Researcher: What surface does this 69-residue minibinder cover on its target, 3-hydroxydecanoyl-[acyl-carrier-protein] dehydratase from Xanthomonas campestris pv. campestris?

The target sequence is MTRQNAYSRDQLLASARGELFGPNSGRLPNDPMLMFDRITEINDNGGSHGKGLIRAELDIRPDLWFFNCHFIGDPVMPGCLGLDAMWQLTGFFLTWIGAPGRGRALGCGEVKFTGQVLPTATLVTYEIEISRVINRKLVMAQSDARMLVDGREIYAAKDLRVGMFTSTENF

The starting binder is SIEFESGDYRFRLVDAFKYKGYIFMLLKTLPRDDNDKDSEDLDHNIYRLREDDPDVENLEPFDFLLDNS

Here is the predicted structure of the unmutated complex.
Amino acid sequence: MTRQNAYSRDQLLASARGELFGPNSGRLPNDPMLMFDRITEINDNGGSHGKGLIRAELDIRPDLWFFNCHFIGDPVMPGCLGLDAMWQLTGFFLTWIGAPGRGRALGCGEVKFTGQVLPTATLVTYEIEISRVINRKLVMAQSDARMLVDGREIYAAKDLRVGMFTSTENF
Amino acid sequence: SIEFESGDYRFRLVDAFKYKGYIFMLLKTLPRDDNDKDSEDLDHNIYRLREDDPDVENLEPFDFLLDNS
């Protein structure tokens, strides 16, 4: 499978089914936990560290599932789903460069939430900058990330870490 | 902000939501005392509790990147 520099929603759902990069590749979570609709840019030499950049987008609509339960009368996107999207994208990068196995979030050093995604918003944008890749017996990526709503940065994360593992029995 | 202890760890609740019978929580691990304030374990991670038995001593790490959802 030739890797691309952008991915549609249908291709991301194929990743969730193991159909984009093959059955032994890492997978994105399926709907409704997949937290972006498209990757608009992915490369292995961009970003402020020169080690990779991912940009992705989530279309915001009032009927998204989390607005119906978080919370009744006070709908807002959970901050942890935005952070999880950053882990999902960091993990996708490892699969995209060819690492086999299953992804695991290994933590995040700093997280800052300075705004909210309300049902009246239009677009969430994620920007992930890869800061380190280990691709040997240990397979791991480190990244810094931000999330914007309608062009305004509201989440920032530093030292996001995702590992890729061919056996998860030792977790 | 809400802070609590579970086992040998102290946590700050950063965010939470309910999904499929669980409470999912973004927790920041806090130092217990001055000896621990520079620990490498002071990360943010996602944990979950059962909604029908939400005892914080039963926290389990959770990761949406696993194959089972």
């Amino acid at each position: 499978m030739t890797r691309q520099n952008a991915y549609s929603r249908d291709q991301l759902l194929a990743s969730a089914r193991g159909e984009l990069f093959g059955p032994n590749s890492g997978r994105l979570p399926n709907d409704p936990m997949l937290m972006f609709d498209r990757i608009t840019e992915i490369n292995d030499n961009g970003g402020s560290h020169g080690k990779g950049l991912i940009r992705a987008e989530l279309d915001i609509r009032p009927d998204l599932w989390f607005f119906n339960c978080h919370f009744i009368g006070d709908p807002v996107m959970p901050g942890c789903l935005g952070l999880d999207a950053m882990w999902q994208l960091t993990g996708f990068f490892l699969t995209w460069i060819g690492a086999p196995g299953r992804g695991r979030a290994l933590g995040c050093g700093e997280v800052k939430f300075t705004g909210q995604v309300l049902p009246t918003a239009t677009l969430v944008t994620y920007e992930i900058e890869i800061s380190r890749v280990i691709n040997r017996k240990l397979v791991m990526a480190q990244s810094d990330a931000r999330m914007l709503v309608d062009g305004r940065e509201i989440y920032a994360a530093k030292d996001l870490r995702v590992g890729m593992f061919t056996s998860t029995e030792n977790f | 902000s809400i802070e609590f202890e579970s086992g040998d760890y102290r946590f700050r609740l950063v965010d939470a939501f309910k999904y499929k019978g669980y409470i999912f929580m973004l927790l920041k691990t806090l130092p217990r005392d001055d000896n621990d304030k520079d620990s490498e374990d002071l990360d943010h991670n996602i944990y979950r509790l059962r909604e029908d038995d939400p005892d914080v001593e039963n926290l389990e790490p959770f990761d949406f990147l696993l194959d089972n959802s």

Modeller: It covers a largely nonpolar patch, including target M33, W65, C80, W87 and F113, and a strand with exposed backbone around C108, near R104 and R161. The binder meets these with three strands and its C-terminal loop. All structures and binding outcomes here are predicted rather than measured.

Researcher: Take the start as the reference, meaning the best design so far. Binder N68, in the terminal loop, has no stable target contact. Is N68Q an improvement?

Modeller: No, predicted binding is on par, so the reference stays. Q68 hydrogen-bonds to the backbone of target L28, and binder I46 and F64 add contacts. A bond from a mobile tail may be worth little.

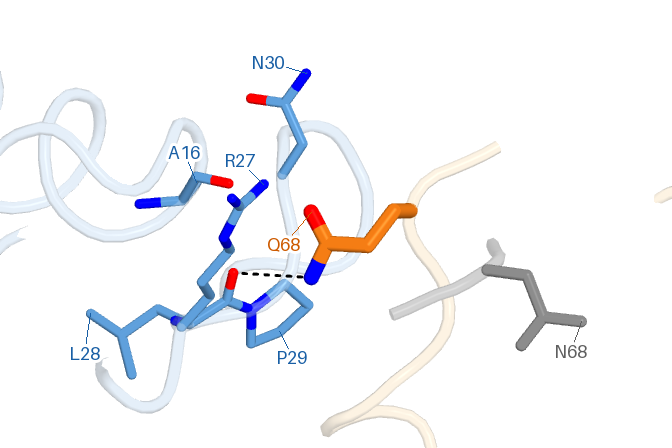
Binder N68Q, with the old side chain gray, the new one orange, and target residues including R27, L28 and P29 blue. Each close-up shows one of several predicted models, with close polar atoms joined by dashes; the description keeps to bonds found in a majority of the models.

Researcher: Binder D43, on strand 4, forms a salt bridge with target R161 but lies near the negative D159. Should I worry that D43N might wreck binding?

Modeller: No, it seems to leave predicted binding alone, and it isn't kept. The mutant's placement is uncertain, but losing an attraction and a repulsion together could cancel out.

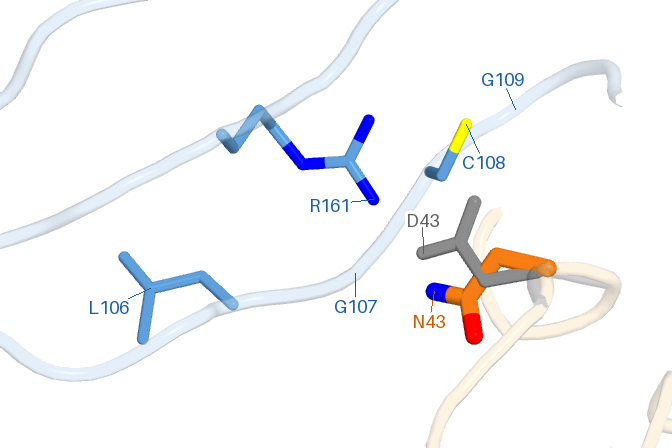
Binder D43N with target L106, G107, C108, G109 and R161.

Researcher: Binder F17, on strand 2, nestles against target W65, H70, P78, C80 and L81. With F17Y, would the binder hold on more firmly?

Modeller: No, less firmly in the prediction, so F17 stays. There is no reliable pose to inspect, but this mostly nonpolar pocket may bury the hydroxyl without offering it a partner.

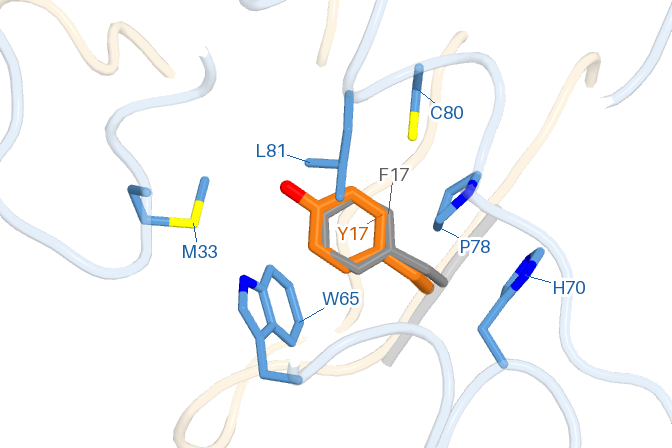
Binder F17Y with target M33, W65, H70, P78, C80 and L81.

Researcher: Next door, binder A16 only grazes target H70. Does the A16T mutant outperform the reference?

Modeller: No, it is predicted to underperform and is dropped. Its contacts are uncertain and offer no explanation. Threonine's polar, branched side chain may fit poorly here.

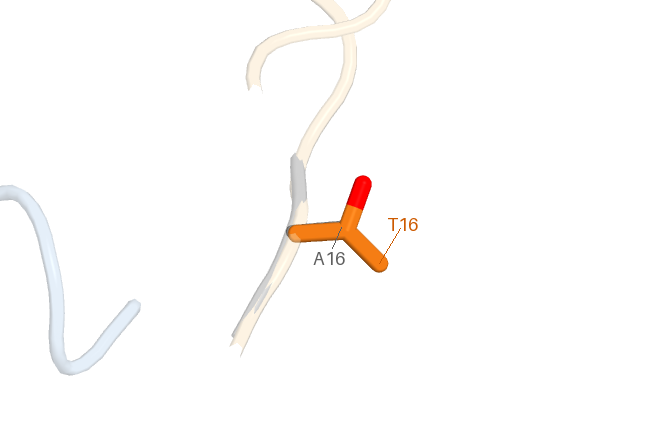
Binder A16T, with no target residue close enough to draw.

Researcher: Binder R32 sits in a loop without a lasting target contact. Does R32K improve complementarity?

Modeller: No, computed binding is essentially unchanged, and R32 stays. The pose is unresolved, but exchanging positive residues outside the contact surface plausibly matters little.

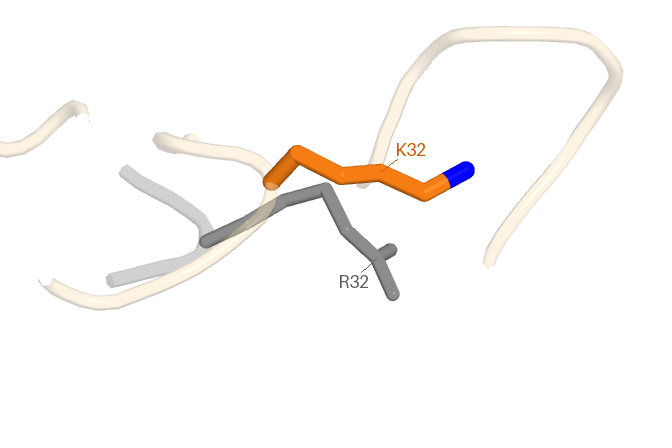
Binder R32K, with no target residue near enough to show.

Researcher: Consider V14W, H44L, N45V and L65M together. Binder V14 rests on target F113. H44 hydrogen-bonds to the target backbone at C108 and G109 and contacts E110 and V111. N45 skims target W87, L106 and G107, while L65 lies against W87, Q88, V162 and G103 through A105. Is this mutant an improvement?

Modeller: No, it is a predicted step backward, and the reference stands. It can't be placed confidently. Tryptophan might crowd the interface, but no single swap can be blamed.

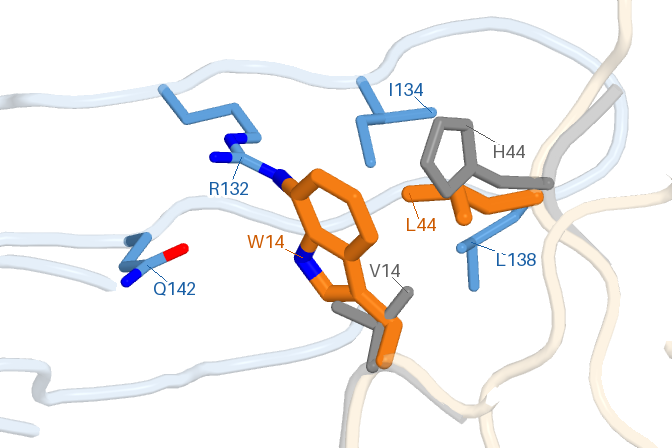
Binder H44L and V14W with target R132, I134, L138 and Q142, the old binder overlaid on the new pose.

Researcher: What about D15L, N45F, D63W and L65Y? Binder D15 hydrogen-bonds to the backbone of target G79 and C80. D63 does so at target A105 and leans on R104, while N45 and L65 sit as just described. Should I fear for binding?

Modeller: Yes, it is predicted to worsen, so none is kept. No dependable pose emerges. Replacing both hydrogen-bonding aspartates while adding aromatic bulk may be costly, though the effects can't be separated.

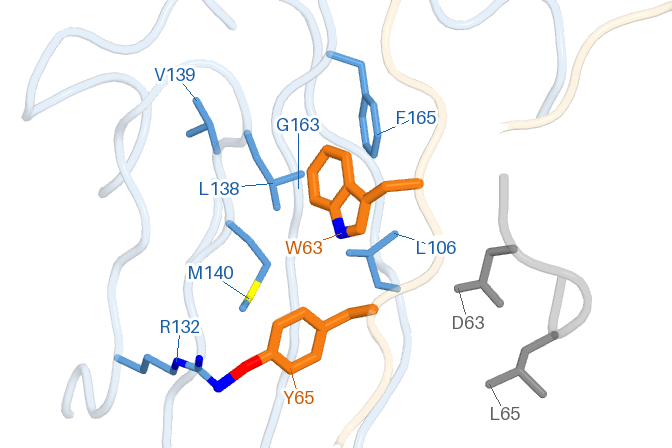
Binder L65Y and D63W with target residues including L106, M140 and F165, the old binder overlaid on the new pose.

Researcher: Now take A16F, L42G, D43N and H44I. Binder A16 and L42 brush target H70 and G109 respectively, D43 pairs with target R161, and H44 lies along target C108. Would this mutant hold on more firmly?

Modeller: Yes, more firmly as modelled, and it becomes the reference. F16 packs against target F71, and its backbone hydrogen-bonds to H70. N43 hydrogen-bonds to target R161 and the backbone of L106 and C108. I44 keeps the backbone pairing with target C108 and the packing on E110 and V111. G42 makes only light contact, and binder N45 settles against target G107. Aromatic packing and a better strand fit may both help, but this mutant isolates neither, and D43N alone is neutral.

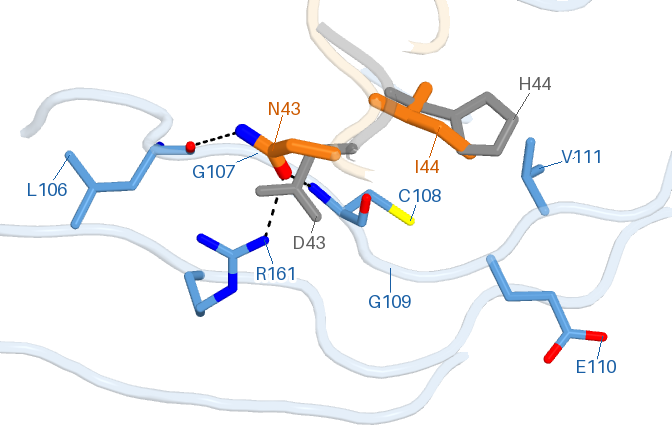
Binder H44I and D43N with target L106 through V111 and R161.

Researcher: In this reference, binder N68 lightly touches target A16, L28, P29 and N30. Does N68Q outperform it?

Modeller: No, they are predicted to perform alike, so N68 stays. Q68 grazes target R102. Binder F17, F64 and D67 gain packing while L65 and L66 lose some, which suggests rearrangement without net benefit.

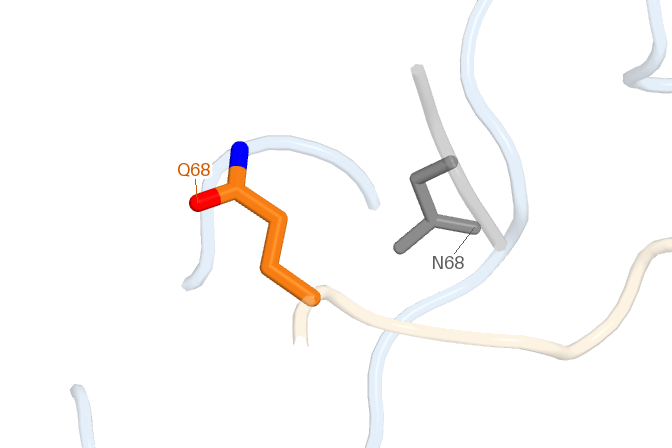
Binder N68Q, the old binder overlaid on the new pose, with no target residue close enough to draw.

Researcher: Binder L66, in the terminal loop, lies against target R102, G103, R104 and F171. Does L66A improve the fit?

Modeller: Yes, predicted binding improves slightly, making this the reference. A66 only skims target G103 and R104, so the contacts don't explain the gain. Perhaps a small residue lets the loop settle more easily beside the arginines.

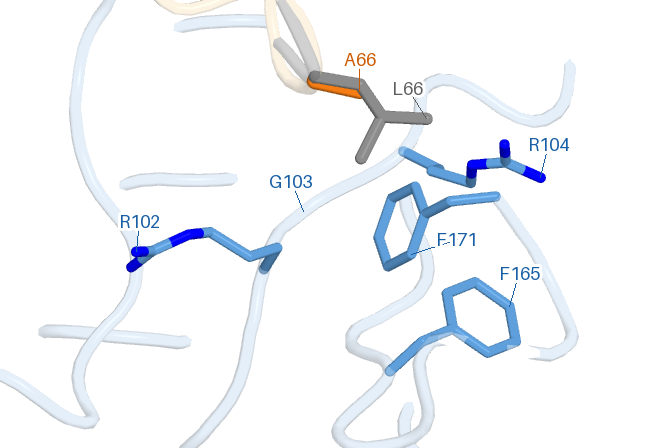
Binder L66A with target R102, G103, R104, F165 and F171.

Researcher: Binder N45, on strand 4, just reaches target W87 and A105 through G107. Is N45M an improvement?

Modeller: No, it is computed to be on par and isn't kept. M45 packs against those residues, and binder N43 and I46 gain contacts. However, binder L65 loses target A105, and binder D63 approaches the like-charged target D84, possibly offsetting the extra packing.

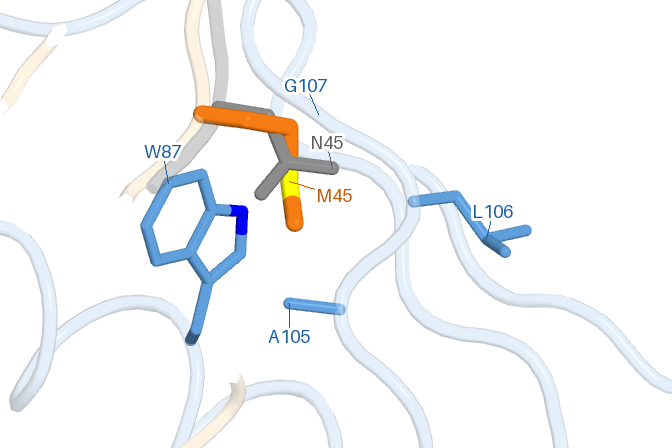
Binder N45M with target W87, A105, L106 and G107.

Researcher: Consider D34P, G42L, V56I and A66L. Binder loop residues D34 and V56 make no consistent target contact. G42 brushes target C108 and G109, and A66 brushes G103 and R104. Should I worry about this combination?

Modeller: Yes, predicted binding is far worse, and the reference is unchanged. There is no trustworthy pose. The restored leucines may crowd the interface, or proline may distort its loop, but the cause is unresolved.

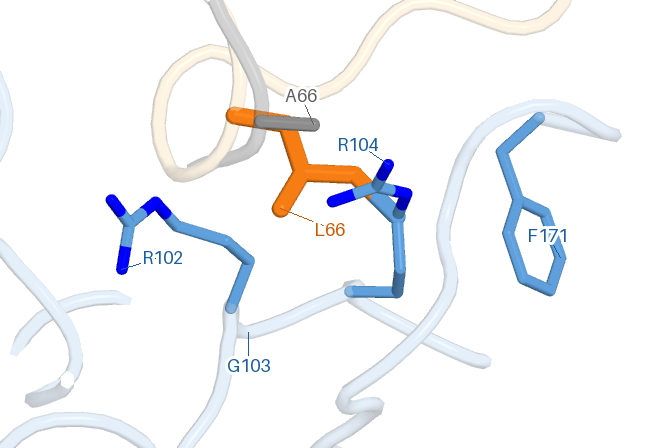
Binder A66L with target R102, G103, R104 and F171.

Researcher: Binder N68 now has just a glancing contact with target R27. Would N68Q give a firmer hold in this setting?

Modeller: No, the expected hold is about as firm as before, so N68 remains. Q68 hydrogen-bonds to target R27 and packs against R27 and L28. Binder A66 and S69 also gain hydrogen bonds. Such bonds at a chain end may merely replace bonds to water.

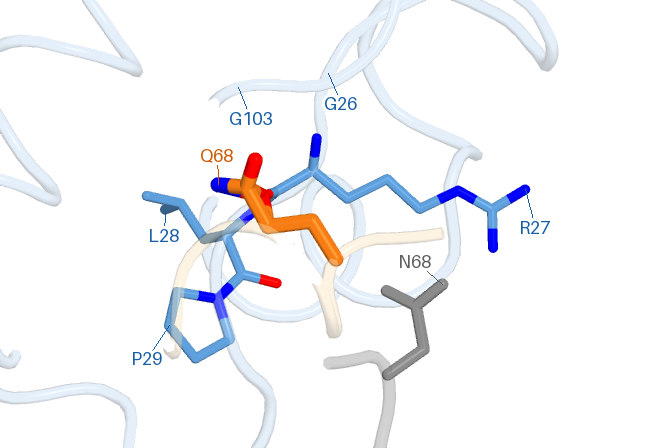
Binder N68Q with target G26 through P29 and G103, the old binder overlaid on the new pose.

Researcher: Take F17Y, Y19V, N43F and I44L together. Binder F17 contacts target H70, P78, C80 and L81, and Y19 covers M33 and W65. N43 hydrogen-bonds to target L106, C108 and R161, while I44 pairs with C108 and touches E110. Does this mutant outperform the reference?

Modeller: No, it is predicted to underperform by a wide margin and is discarded. Its placement is unclear. F17Y is unfavorable alone, and shrinking Y19 and removing the N43 amide could add to the damage, though their shares are unknown.

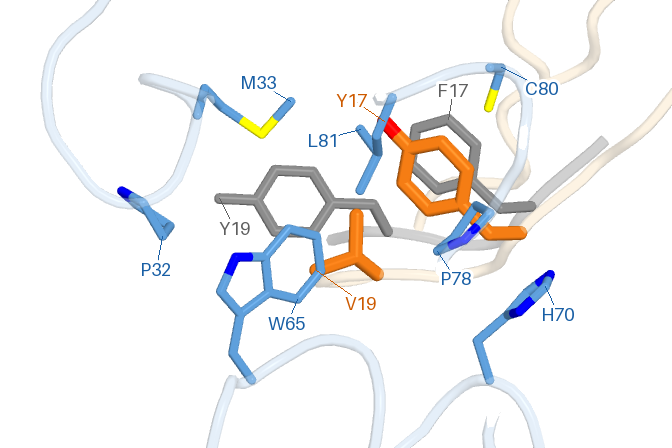
Binder F17Y and Y19V with target residues including M33, W65, H70 and C80.

Researcher: Binder V14, on strand 2, now only grazes target V111 and F113. Does V14L improve complementarity?

Modeller: Yes, modelled binding improves, and this becomes the reference. The contacts don't show why: L14 scarcely reaches target V111, and binder L65 loses its packing on target R104. Leucine might help the binder's own strands pack.

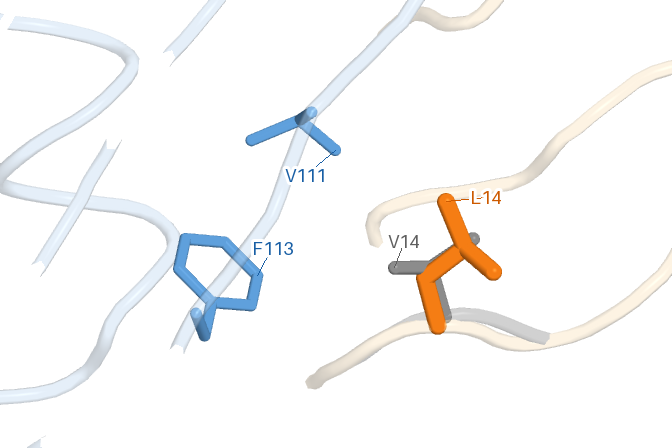
Binder V14L with target V111 and F113.

Researcher: Binder F16 rests against target F71, with a backbone hydrogen bond to H70. Is F16A an improvement?

Modeller: No, it is a step backward in the prediction, so F16 stays. A16 keeps the hydrogen bond but loses target F71. Binder F17 and N45 also lose packing, while I44, L65 and N68 gain contacts. Since the backbone bond survives, the ring is probably what helps, and neither alanine nor threonine can supply one.

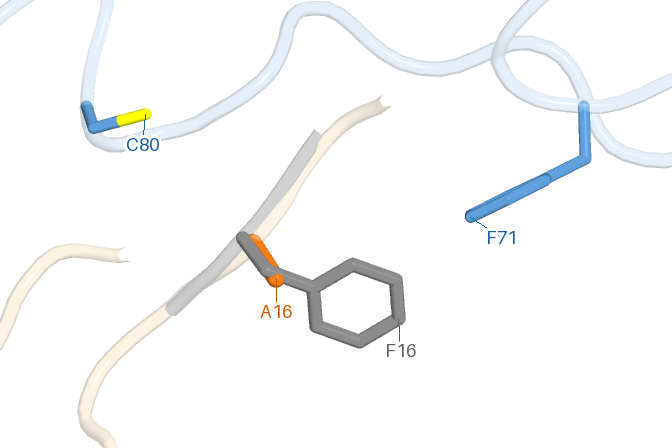
Binder F16A with target F71 and C80.

Researcher: Which design is best overall?

Modeller: The one carrying V14L, A16F, L42G, D43N, H44I and L66A. It is predicted to bind far better than the start, with moderate confidence in its interface.

Its sequence is SIEFESGDYRFRLLDFFKYKGYIFMLLKTLPRDDNDKDSEDGNINIYRLREDDPDVENLEPFDFLADNS

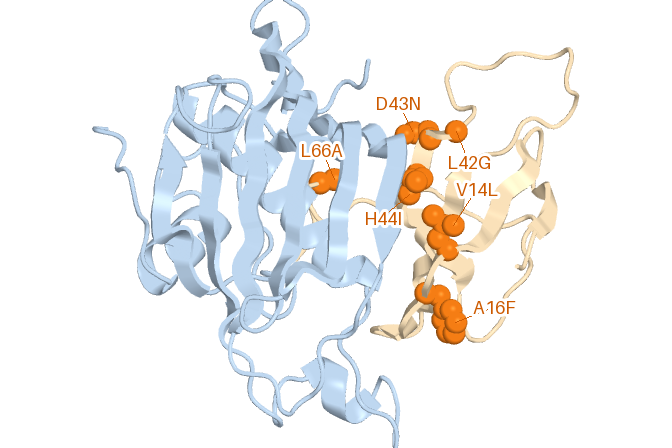
The whole final complex, with the target pale blue, the binder pale orange, and side chains that differ from the start as orange spheres.

Researcher: What does this target want from a binder?

Modeller: The predictions favor aromatic packing from strand 2, with F16 against target F71 and F17 among W65, P78, C80 and L81. They also prefer leucine to valine at binder position 14 and, slightly, alanine to leucine at 66. Along the target strand they favor G42, N43 and I44, though only as part of a combined change. N43 offers an amide to the target backbone and R161, and I44 provides nonpolar packing while pairing with C108.

The best design also retains binder Y19 over target M33 and W65, L26 against F113, F64 against M33, and I46 and L65 against W87. Binder aspartates 15 and 63 hydrogen-bond to the target backbone. None of these is tested alone.

The predictions argue against tyrosine at binder position 17, alanine or threonine at 16, and combinations that replace the polar contacts at 15, 43 or 63 with bulky nonpolar groups. Extra contacts from M45 or Q68 bring no predicted gain.